Researcher: The target is a DUF982 domain-containing protein from the Rhizobium/Agrobacterium group. Its sequence: MESGTNGSNFNLIGWRSSNVTSSIKRVFRPLRFDREGNGCIFIGSVEDAIEFVADSWPVRAGEAYENALQACIDGINDRISPNAVRQILYSSATAAGLHVSE
The binder is a nanobody, numbered straight along the chain shown. Its starting sequence: DVQLVESGGGLVQAGGSLGLSCAASGTISDDYLWGWYRQAPGKQREMVATSLRGDIKIYADSAKGRFTISRDNAKNTVYLQMNSLKPEDTAVYYCNYLNRSPDHSSANYWGQGTQVTVSS

Here is the predicted structure of the unmutated complex.
């Protein structure tokens, strides 16, 4: 018979480490990105932003690209807020020549 | 329900090389970011290298050209090859796995860390 919260984390959720599933997405007020010939896309979370920067940046090199990726990583690790990620994403996308609007 | 086990840390002389590995227990089916962070005494934990879905690799400036991240999905293992090591690379290195569930939430999993010490 188990005795409560011990080291047997497979049967009991007694701590918040590897067994905690976060239902909170790191949301921010969406940014709209217009794509040549592909309509527009809305990015409203840090998690979606990482995928967008990794998959859709016009040149996957250079300062703007690396700043955008680093900001997203910092946001995932809760070093900066989702809104701070949004601000850096906006300025980096503008510097990279993307058509981004609020 | 992912547990991460790092190995490969140790003492190495400056200029040397060291390979870290991080094996994940359980199924890695919807991975997102999997990589390496480090924390030196008195400093904040910082990203060293990570990869998105095993494809896009992201390196800190301090690691570029010297460190290489790689992944073997069949073995549920991510590696960090560290070359040209410097004393400032001395830190505890942590494996980090971030999944992304279908509801778009995420959960961070951290290993216990492995000490890397680079002596002159």
């Amino acid at each position: 018979m188990e005795s409560g919260t011990n080291g047997s984390n497979f049967n009991l959720i007694g701590w918040r480490s590897s067994n905690v599933t976060s239902s909170i997405k790191r949301v921010f007020r969406p940014l709209r990105f217009d794509r040549e010939g592909n309509g527009c896309i809305f990015i409203g979370s840090v998690e979606d932003a990482i995928e967008f920067v990794a998959d859709s940046w016009p040149v996957r090199a250079g300062e703007a690209y690396e700043n955008a990726l680093q900001a997203c990583i910092d946001g995932i690790n809760d070093r900066i807020s989702p809104n701070a990620v949004r601000q850096i994403l906006y300025s980096s996308a503008t510097a990279a020549g993307l058509h981004v609007s609020e | 329900d992912v547990q991460l086990v790092e190995s490969g840390g140790g003492l190495v002389q400056a200029g040397g090389s060291l390979g870290l590995s991080c094996a994940a227990s359980g199924t890695i089916s919807d991975d997102y970011l999997w990589g390496w962070y480090r924390q030196a005494p008195g400093k904040q934990r910082e990203m060293v290298a990570t990869s998105l879905r095993g494809d896009i690799k992201i390196y800190a400036d301090s690691a570029k050209g010297r460190f290489t991240i790689s992944r073997d999905n069949a073995k549920n293992t991510v590696y960090l090859q560290m070359n040209s090591l410097k004393p400032e690379d001395t830190a505890v290195y942590y494996c980090n796995y971030l999944n992304r569930s279908p509801d778009h939430s995420s959960a961070n999993y951290w290993g216990q860390g492995t000490q890397v010490t680079v002596s002159s």
Every structure and every effect on binding discussed here is computed, and none is measured. The first candidate carries Leu33→Gly/Leu52→Val/Arg53→Tyr/Leu98→Phe, spread over all three CDRs. How does it fare?

Modeller: It is predicted to bind much more weakly, so the template stays as it is. In the template, binder Leu33 rests on target Ile73, Leu52 on Ile50 and Leu98 on Ile76, while Arg53 forms salt bridges with Glu51 and Asp55. The candidate's own pose is too uncertain to read new contacts from. Tyr53 cannot replace Arg53's positive charge, which probably contributes, but the four substitutions cannot be separated.

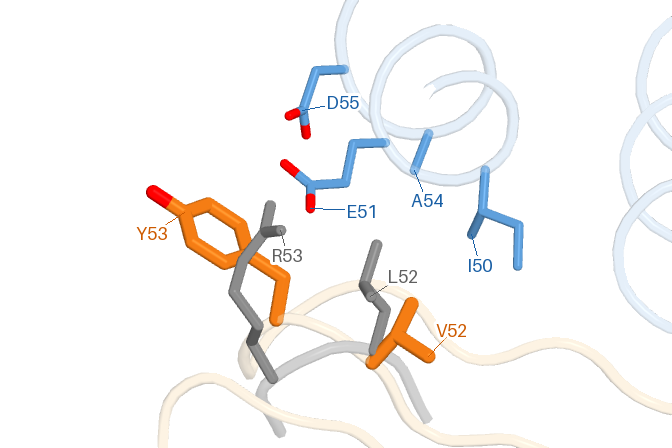
Arg53→Tyr and Leu52→Val, laid onto the earlier design's pose, with the old side chains gray, the new ones orange, and target Ile50, Glu51, Ala54 and Asp55 blue. In every panel, a dashed line is a polar contact in that particular model; only those that persist from model to model count as bonds in the text.

Researcher: Arg100→Asn/Ser106→Gly, both in CDR3?

Modeller: This pair is predicted to impair binding, and the template is kept. Arg100 makes salt bridges with target Asp48 and Glu51, and the Ser106 side chain hydrogen-bonds to Arg26 and Glu47. The new arrangement is not predicted reliably. A likely reason for the loss is that Asn has no charge to offer the two acids and Gly has no side chain to hydrogen-bond with.

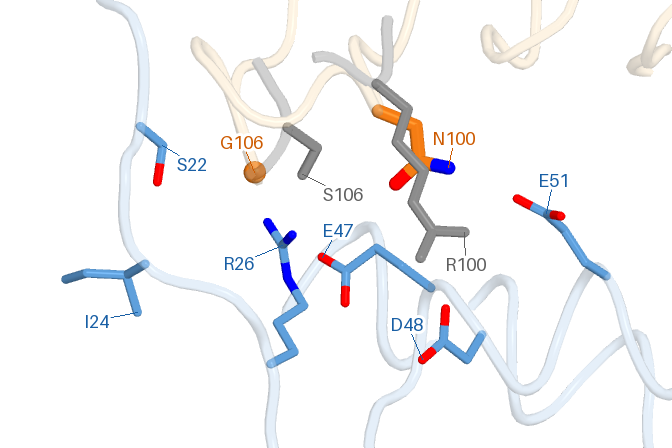
Arg100→Asn and Ser106→Gly, laid onto the earlier design's pose, beside target Ser22, Ile24, Arg26, Glu47, Asp48 and Glu51.

Researcher: Tyr32→Asn in CDR1 with Tyr109→Leu in CDR3?

Modeller: Again a predicted loss, and the template does not change. Tyr32 lies against target Glu47, Ile50 and Glu51, and its side chain hydrogen-bonds to the backbone of Glu47. Tyr109 has only a light touch on Asn19. The candidate's contacts cannot be trusted, but Asn is smaller than Tyr and has no aromatic ring, so it probably covers less of that helix.

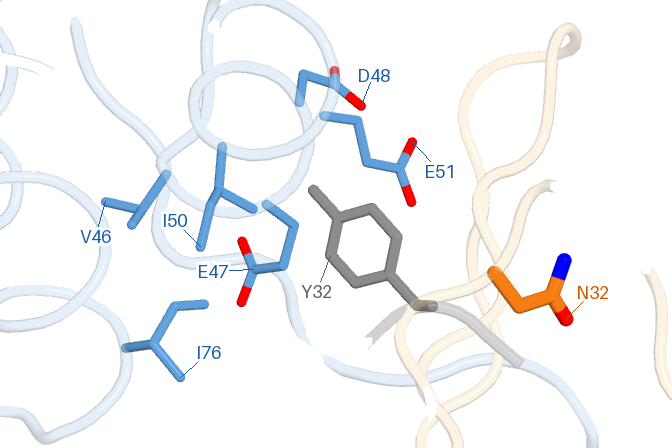
Tyr32→Asn beside target Val46, Glu47, Asp48, Ile50, Glu51 and Ile76.

Researcher: Leu33→Ile in CDR1 with Ser105→Gln in CDR3?

Modeller: Binding is predicted to be much weaker, so neither substitution is carried forward. Leu33 sits against target Ile73, and Ser105 lightly brushes the stretch from Thr21 to Ile24. Ile is as apolar as Leu and close to it in size, so the known contacts do not explain so large a drop. The model gives no dependable new pose to help.

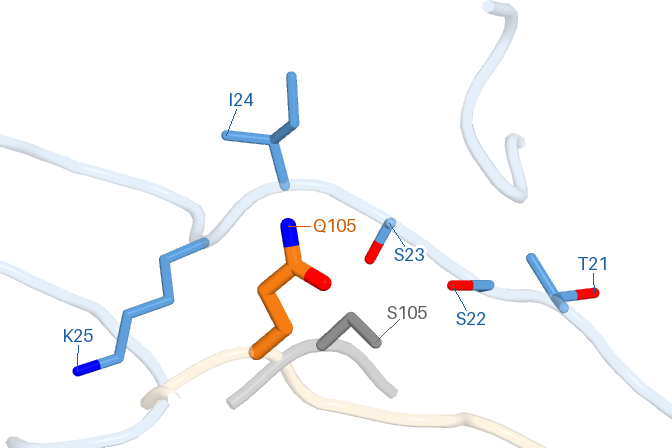
Ser105→Gln beside target Thr21, Ser22, Ser23, Ile24 and Lys25.

Researcher: A single substitution in CDR2, Ile56→Arg?

Modeller: That one change brings a large predicted loss, and Ile56 stays. In the template it packs against target Ala54, a small apolar residue on a helix. Where Arg56 would settle is unclear. The plausible problem is a charged side chain taking the place of an apolar one beside Ala54.

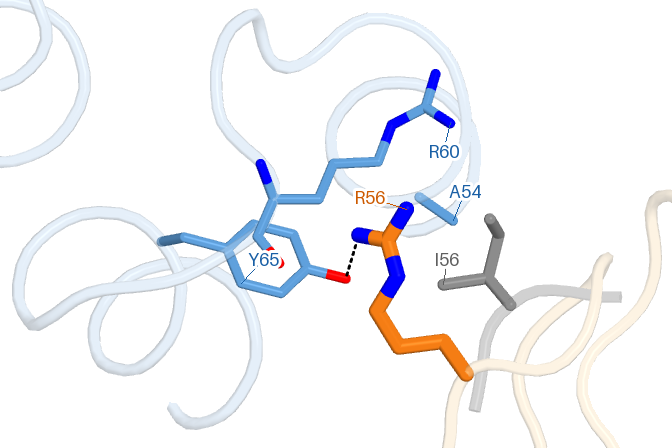
Ile56→Arg beside target Ala54, Arg60 and Tyr65.

Researcher: And Ile56→Leu, at the same position?

Modeller: It is also predicted to impair binding, though less severely, and the template is retained. The residue being replaced is the same one resting on Ala54. Leu keeps the apolar character and nearly the same size, so the contacts do not show why it falls short, and its modelled placement is too doubtful to settle the matter.

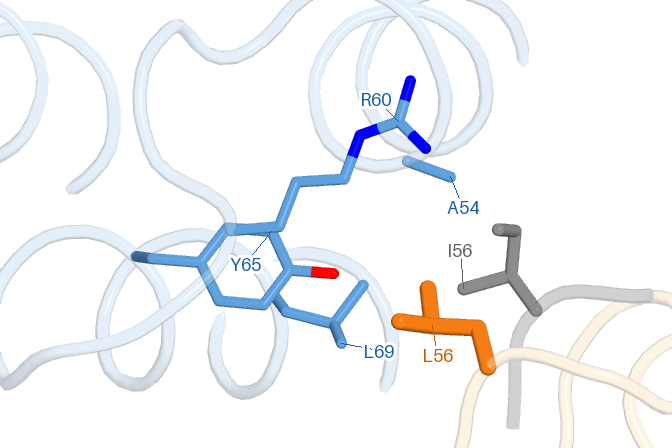
Ile56→Leu beside target Ala54, Arg60, Tyr65 and Leu69.

Researcher: Leu52→Phe, also in CDR2 and also alone?

Modeller: This is a large predicted gain, and Phe52 becomes part of the template. Leu52 touched only target Ile50, whereas Phe52 reaches Ile50, Glu51 and Ala54 along the same helix. The larger apolar ring probably covers more of that surface. The binder also shifts in the model, which leaves Arg100 near target Lys25, a pairing of like charges that should not help.

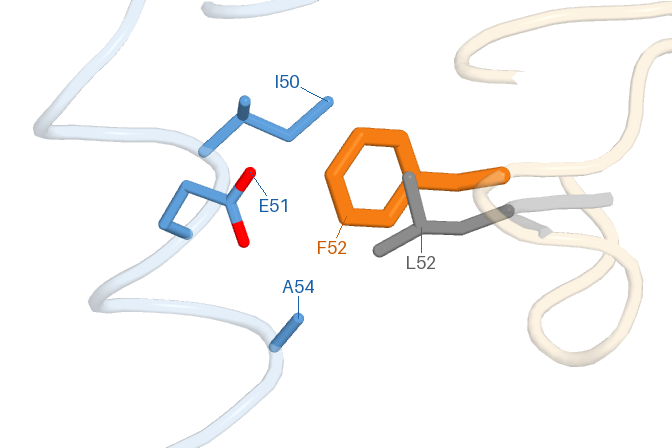
Leu52→Phe beside target Ile50, Glu51 and Ala54.

Researcher: With Phe52 in place, Leu33→Ala in CDR1?

Modeller: The candidate is predicted to bind far more weakly, so Leu33 is kept. In this template Leu33 packs on target Ile73 and Ile76, and Ala33 holds only Ile73. The binder moves as well: Met47 gains Gln70, Phe52 gains Leu69 and Ile56 trades Ala54 for Tyr65, while Tyr37 loses Asn77. Ala's smaller apolar surface is the likeliest cause.

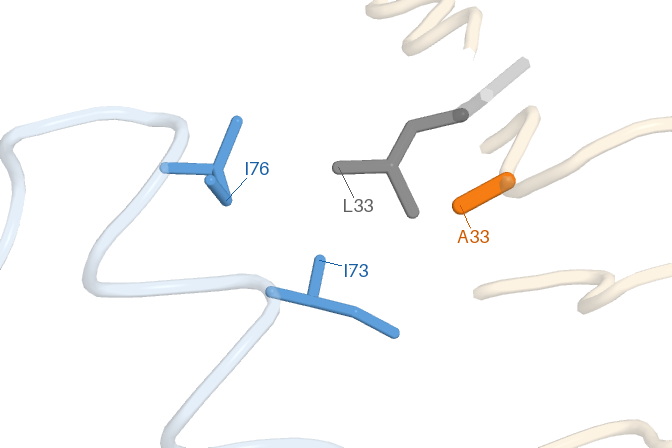
Leu33→Ala beside target Ile73 and Ile76.

Researcher: Ile28→Leu in CDR1 with Ile58→His in CDR2?

Modeller: Together they are predicted to impair binding, and the template is unchanged. Residue 28 has no steady contact with the target before or after. His58 actually does more than Ile58: it keeps Leu69, adds Gln70 and Ile73, and hydrogen-bonds to Glu66 and Gln70. Elsewhere, Leu33 loses Ile73 and Lys64 loses its salt bridge with Glu66, but Leu98 and Ser106 gain contacts. On balance, the contacts do not account for the result.

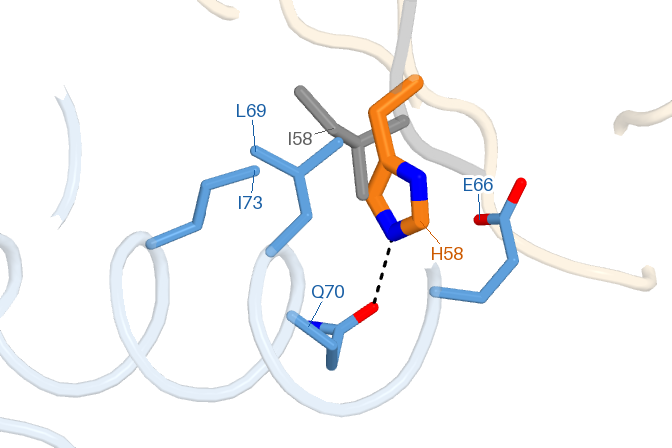
Ile58→His beside target Glu66, Leu69, Gln70 and Ile73.

Researcher: Ile58→Tyr, alone?

Modeller: A large predicted loss, so Ile58 remains. It rests on target Leu69, and the model offers no trustworthy position for Tyr58. Tyr is much bulkier than Ile, and the space here may not accept it, but that is only an inference.

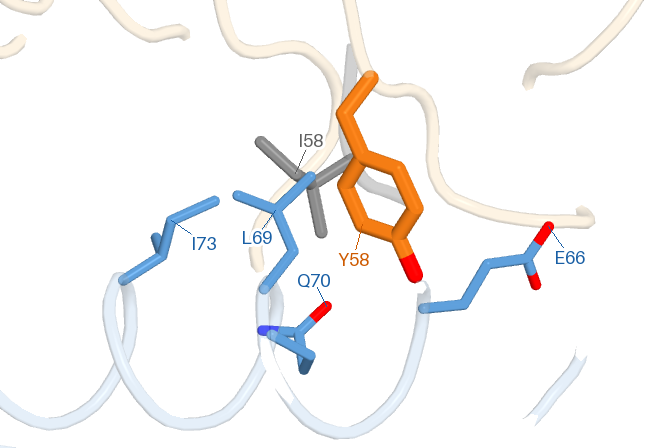
Ile58→Tyr beside target Glu66, Leu69, Gln70 and Ile73.

Researcher: Phe52→Leu in CDR2 with Ala107→Ile in CDR3?

Modeller: Binding is predicted to be much weaker, and Phe52 and Ala107 both stay. Phe52 covers target Ile50, Glu51 and Ala54, while Ala107 only grazes Val20 and Thr21. The new contacts are not modelled with confidence. Giving up the larger ring probably hurts, in keeping with the gain when Phe52 came in alone, although Ile107 may contribute too.

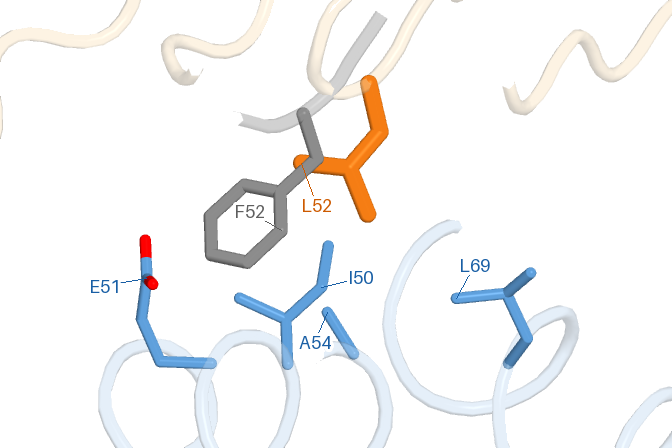
Phe52→Leu beside target Ile50, Glu51, Ala54 and Leu69.

Researcher: Ile56→Lys in CDR2 with Asn108→Leu in CDR3?

Modeller: This candidate is predicted to bind more weakly, and the template holds. Ile56 packs on target Ala54 and Arg60, but Lys56 only skims Tyr65, Glu66 and Leu69. Asn108 loses a backbone-to-backbone hydrogen bond with Val20, and Leu108 lies against Asn77 instead. The binder shifts, and Tyr32, Asn96 and Tyr109 pick up contacts that evidently do not compensate. Placing a charge where an apolar side chain sat may be part of the cost.

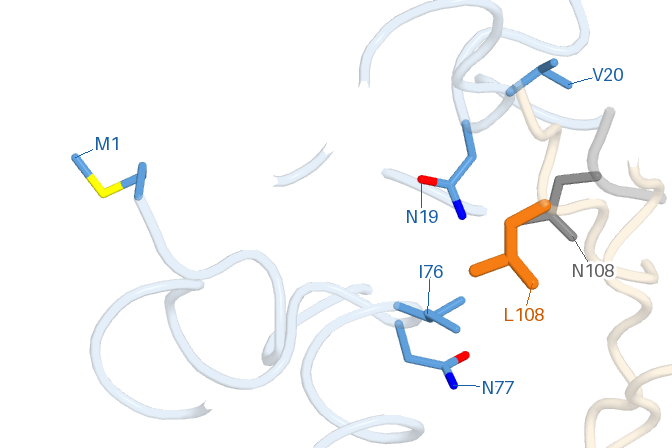
Asn108→Leu beside target Met1, Asn19, Val20, Ile76 and Asn77.

Researcher: Ile56→Val in CDR2 with Leu98→Val/Pro102→Ser/Ala107→Thr in CDR3?

Modeller: Together they are predicted to improve binding, and all four join the template. Val56 gives up Ala54 and Arg60 for light touches on target Tyr65 and Leu69. Val98 packs on Ile76, which Leu98 had only grazed, and Thr107 brushes the stretch from Val20 to Ser23. Residue 102 has no steady contact either way. The binder also moves: Tyr32 gains Glu47 and a hydrogen bond to Glu51, and the Asp103 backbone hydrogen-bonds to Lys25. No single substitution can be credited.

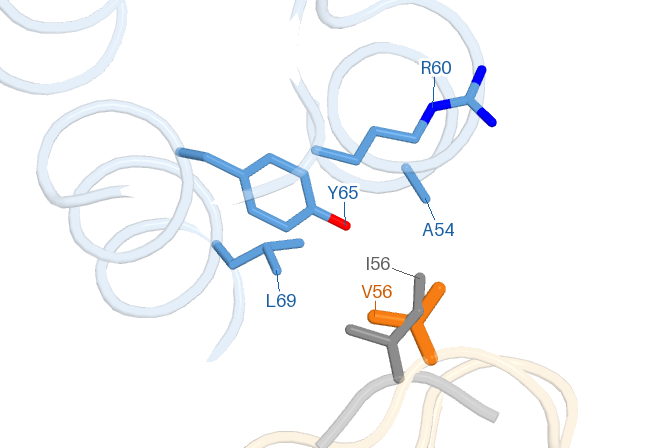
Ile56→Val beside target Ala54, Arg60, Tyr65 and Leu69.

Researcher: Tyr32→Ile in CDR1 with Arg100→Ile/Ser106→Asp/Asn108→Asp in CDR3?

Modeller: This is a large predicted loss, and none of the four is kept. Tyr32 had contacts with target Glu47, Ile50 and Glu51, but Ile32 has no steady one. Ile100 packs on Ile76 but loses Arg100's salt bridge with Glu51. Ser106 had bonded to Ile24, Arg26 and Glu47, whereas Asp106 ends up close to Glu47. Asp108 loses hydrogen bonds to Thr21 and Ile76. Putting an acid near Glu47 while removing a positive charge is probably unfavorable.

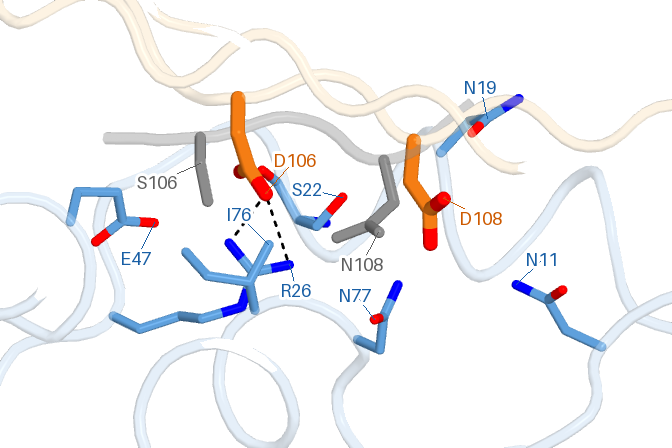
Ser106→Asp and Asn108→Asp beside target Asn11, Asn19, Ser22, Arg26, Glu47, Ile76 and Asn77.

Researcher: Ile58→His in CDR2 with His104→Gly in CDR3?

Modeller: The pair is predicted to bind more tightly, and both substitutions enter the template. Ile58 packed on target Ile73 alone. His58 packs on Glu66, Leu69, Gln70 and Ile73 and hydrogen-bonds to Gln70. Gly104 gives up a hydrogen bond to Asp48, while Arg100 gains one to the backbone of Glu47. His, being both aromatic and polar, may suit this mixed patch, but the same substitution was part of a losing pair earlier, so its own share stays open.

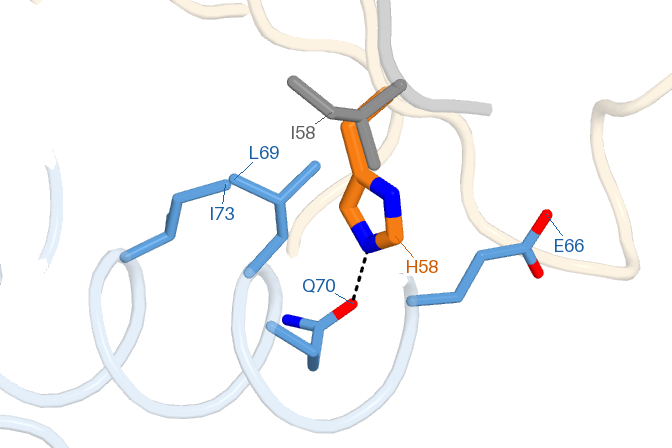
Ile58→His beside target Glu66, Leu69, Gln70 and Ile73.

Researcher: Val98→Leu/Thr107→Val, both in CDR3?

Modeller: They are predicted to impair binding, so the template keeps Val98 and Thr107. Leu98 still packs on target Ile76, as Val98 does. Thr107 packs on Ser23 and hydrogen-bonds to it, but Val107 has no steady contact. Nearby, Ser105 loses Ser23 and Lys25, and Ser106 loses its backbone pairing with Ile24. The likelier culprit is Val107, whose side chain cannot hydrogen-bond.

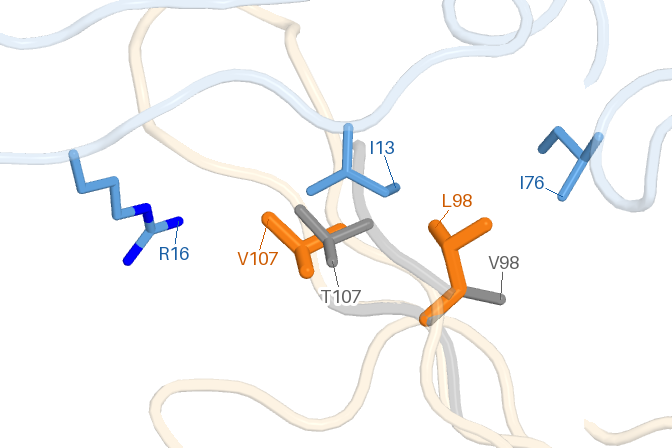
Thr107→Val and Val98→Leu, with the old binder laid onto the new pose, beside target Ile13, Arg16 and Ile76.

Researcher: Arg100→Lys/Thr107→Tyr, again in CDR3?

Modeller: Predicted binding is essentially unchanged, so the template stands. Arg100 has salt bridges with target Asp48 and Glu51 and also contacts Glu47, while Lys100 keeps only the salt bridge with Glu51. Tyr107 loses Thr107's hydrogen bond to Ser23 but spreads over Thr21, Ser22 and Ser23. The broader contact of Tyr may offset what Lys gives up, though the pair does not prove it.

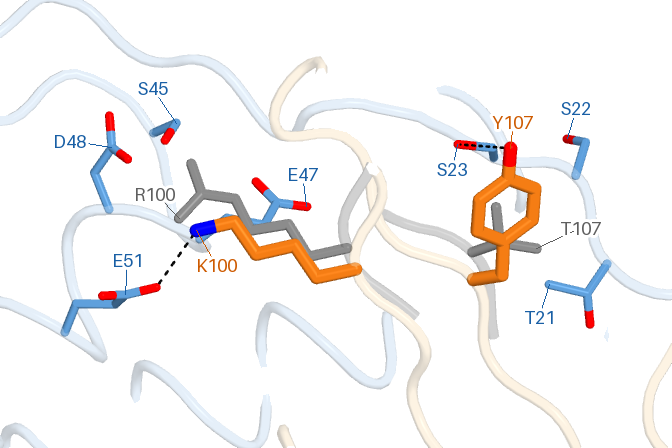
Thr107→Tyr and Arg100→Lys beside target Thr21, Ser22, Ser23, Ser45, Glu47, Asp48 and Glu51.

Researcher: Thr50→Trp/His58→Trp, both in CDR2?

Modeller: Much weaker binding is predicted, and the template keeps Thr50 and His58. Trp50 holds on to target Ile73 and adds Leu69, but Trp58 retains only Gln70, losing Glu66, Leu69, Ile73 and the hydrogen bond to Gln70. Tyr32, Tyr37 and Val56 each lose a contact too. Two bulky rings side by side probably crowd this patch.

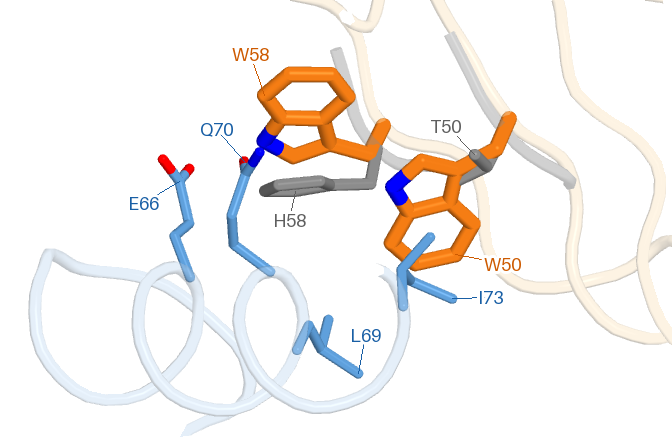
His58→Trp and Thr50→Trp beside target Glu66, Leu69, Gln70 and Ile73.

Researcher: Phe52→Tyr in CDR2 with Asn108→Ile in CDR3?

Modeller: A predicted loss, and the template is not altered. Tyr52 keeps all of Phe52's contacts with target Ile50, Glu51 and Ala54. Ile108 keeps its contacts with Thr21 but loses the hydrogen bonds that the Asn108 side chain makes to Asn77 and to the backbone of Ile76. An apolar side chain cannot replace those, which probably matters. Arg53 also loses its salt bridge with Asp55.

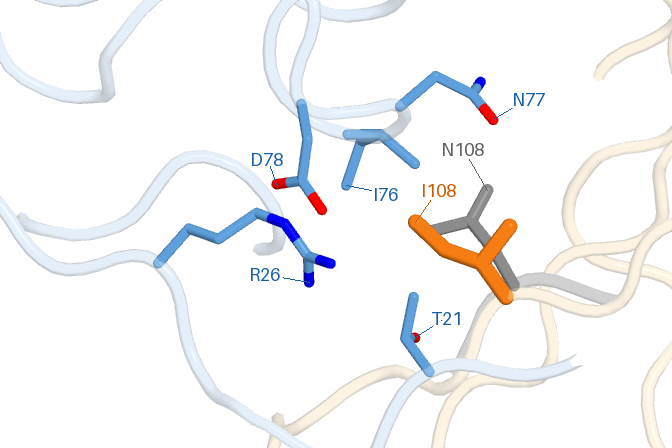
Asn108→Ile beside target Thr21, Arg26, Ile76, Asn77 and Asp78.

Researcher: Which design stands as the overall best?

Modeller: The template formed when His58 and Gly104 came in. Relative to the start it carries Leu52→Phe/Ile56→Val/Ile58→His/Leu98→Val/Pro102→Ser/His104→Gly/Ala107→Thr, and it is predicted to bind far more tightly. Its sequence: DVQLVESGGGLVQAGGSLGLSCAASGTISDDYLWGWYRQAPGKQREMVATSFRGDVKHYADSAKGRFTISRDNAKNTVYLQMNSLKPEDTAVYYCNYVNRSSDGSSTNYWGQGTQVTVSS

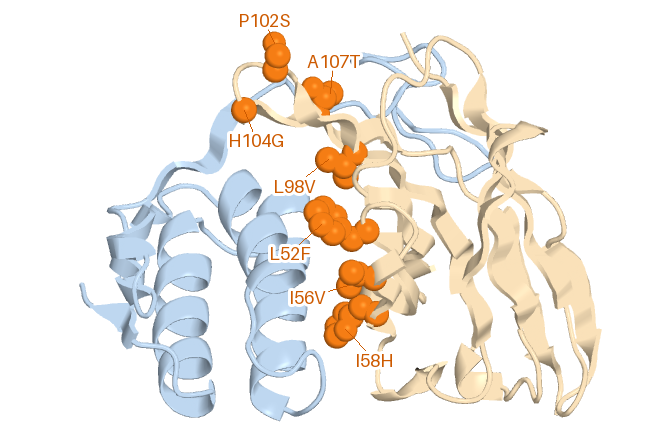
The whole final complex, with the target pale blue, the binder pale orange, and the side chains that differ from the start shown as orange spheres.

Researcher: So what does this target want from a binder?

Modeller: The predictions favor apolar side chains of the right size against its helices. At position 52, Phe over Ile50, Glu51 and Ala54 has the clearest support, since it gained alone. Leu33 is best left in place: Ala alone cost a lot, and Gly and Ile sat in losing combinations. At 56, Arg and Leu each lost alone and Lys lost in a pair, while Val came in with a winning group. At 98, Val or Leu can meet Ile76.

Position 58 faces a mixed patch around Leu69 and Gln70. His is favored in the final setting, though it has both lost and won in pairs. Tyr lost alone, and Trp lost alongside Trp50.

The acidic stretch, Glu47, Asp48 and Glu51, favors a positive charge at 100. Arg is the safe choice, Lys was tolerated in one pair, and Asn and Ile appeared only in losing sets. Tyr32 also looks worth keeping there.

Along the target's edge from Thr21 to Arg26, and at neighboring Asn77, small polar side chains are favored: Ser106, Thr107 and Asn108. Every replacement tried at 106 and 108 belonged to a losing combination, so that advice is consistent but not isolated. The things to avoid are an acid near Glu47, a charge at 56, and apolar replacements for Asn108.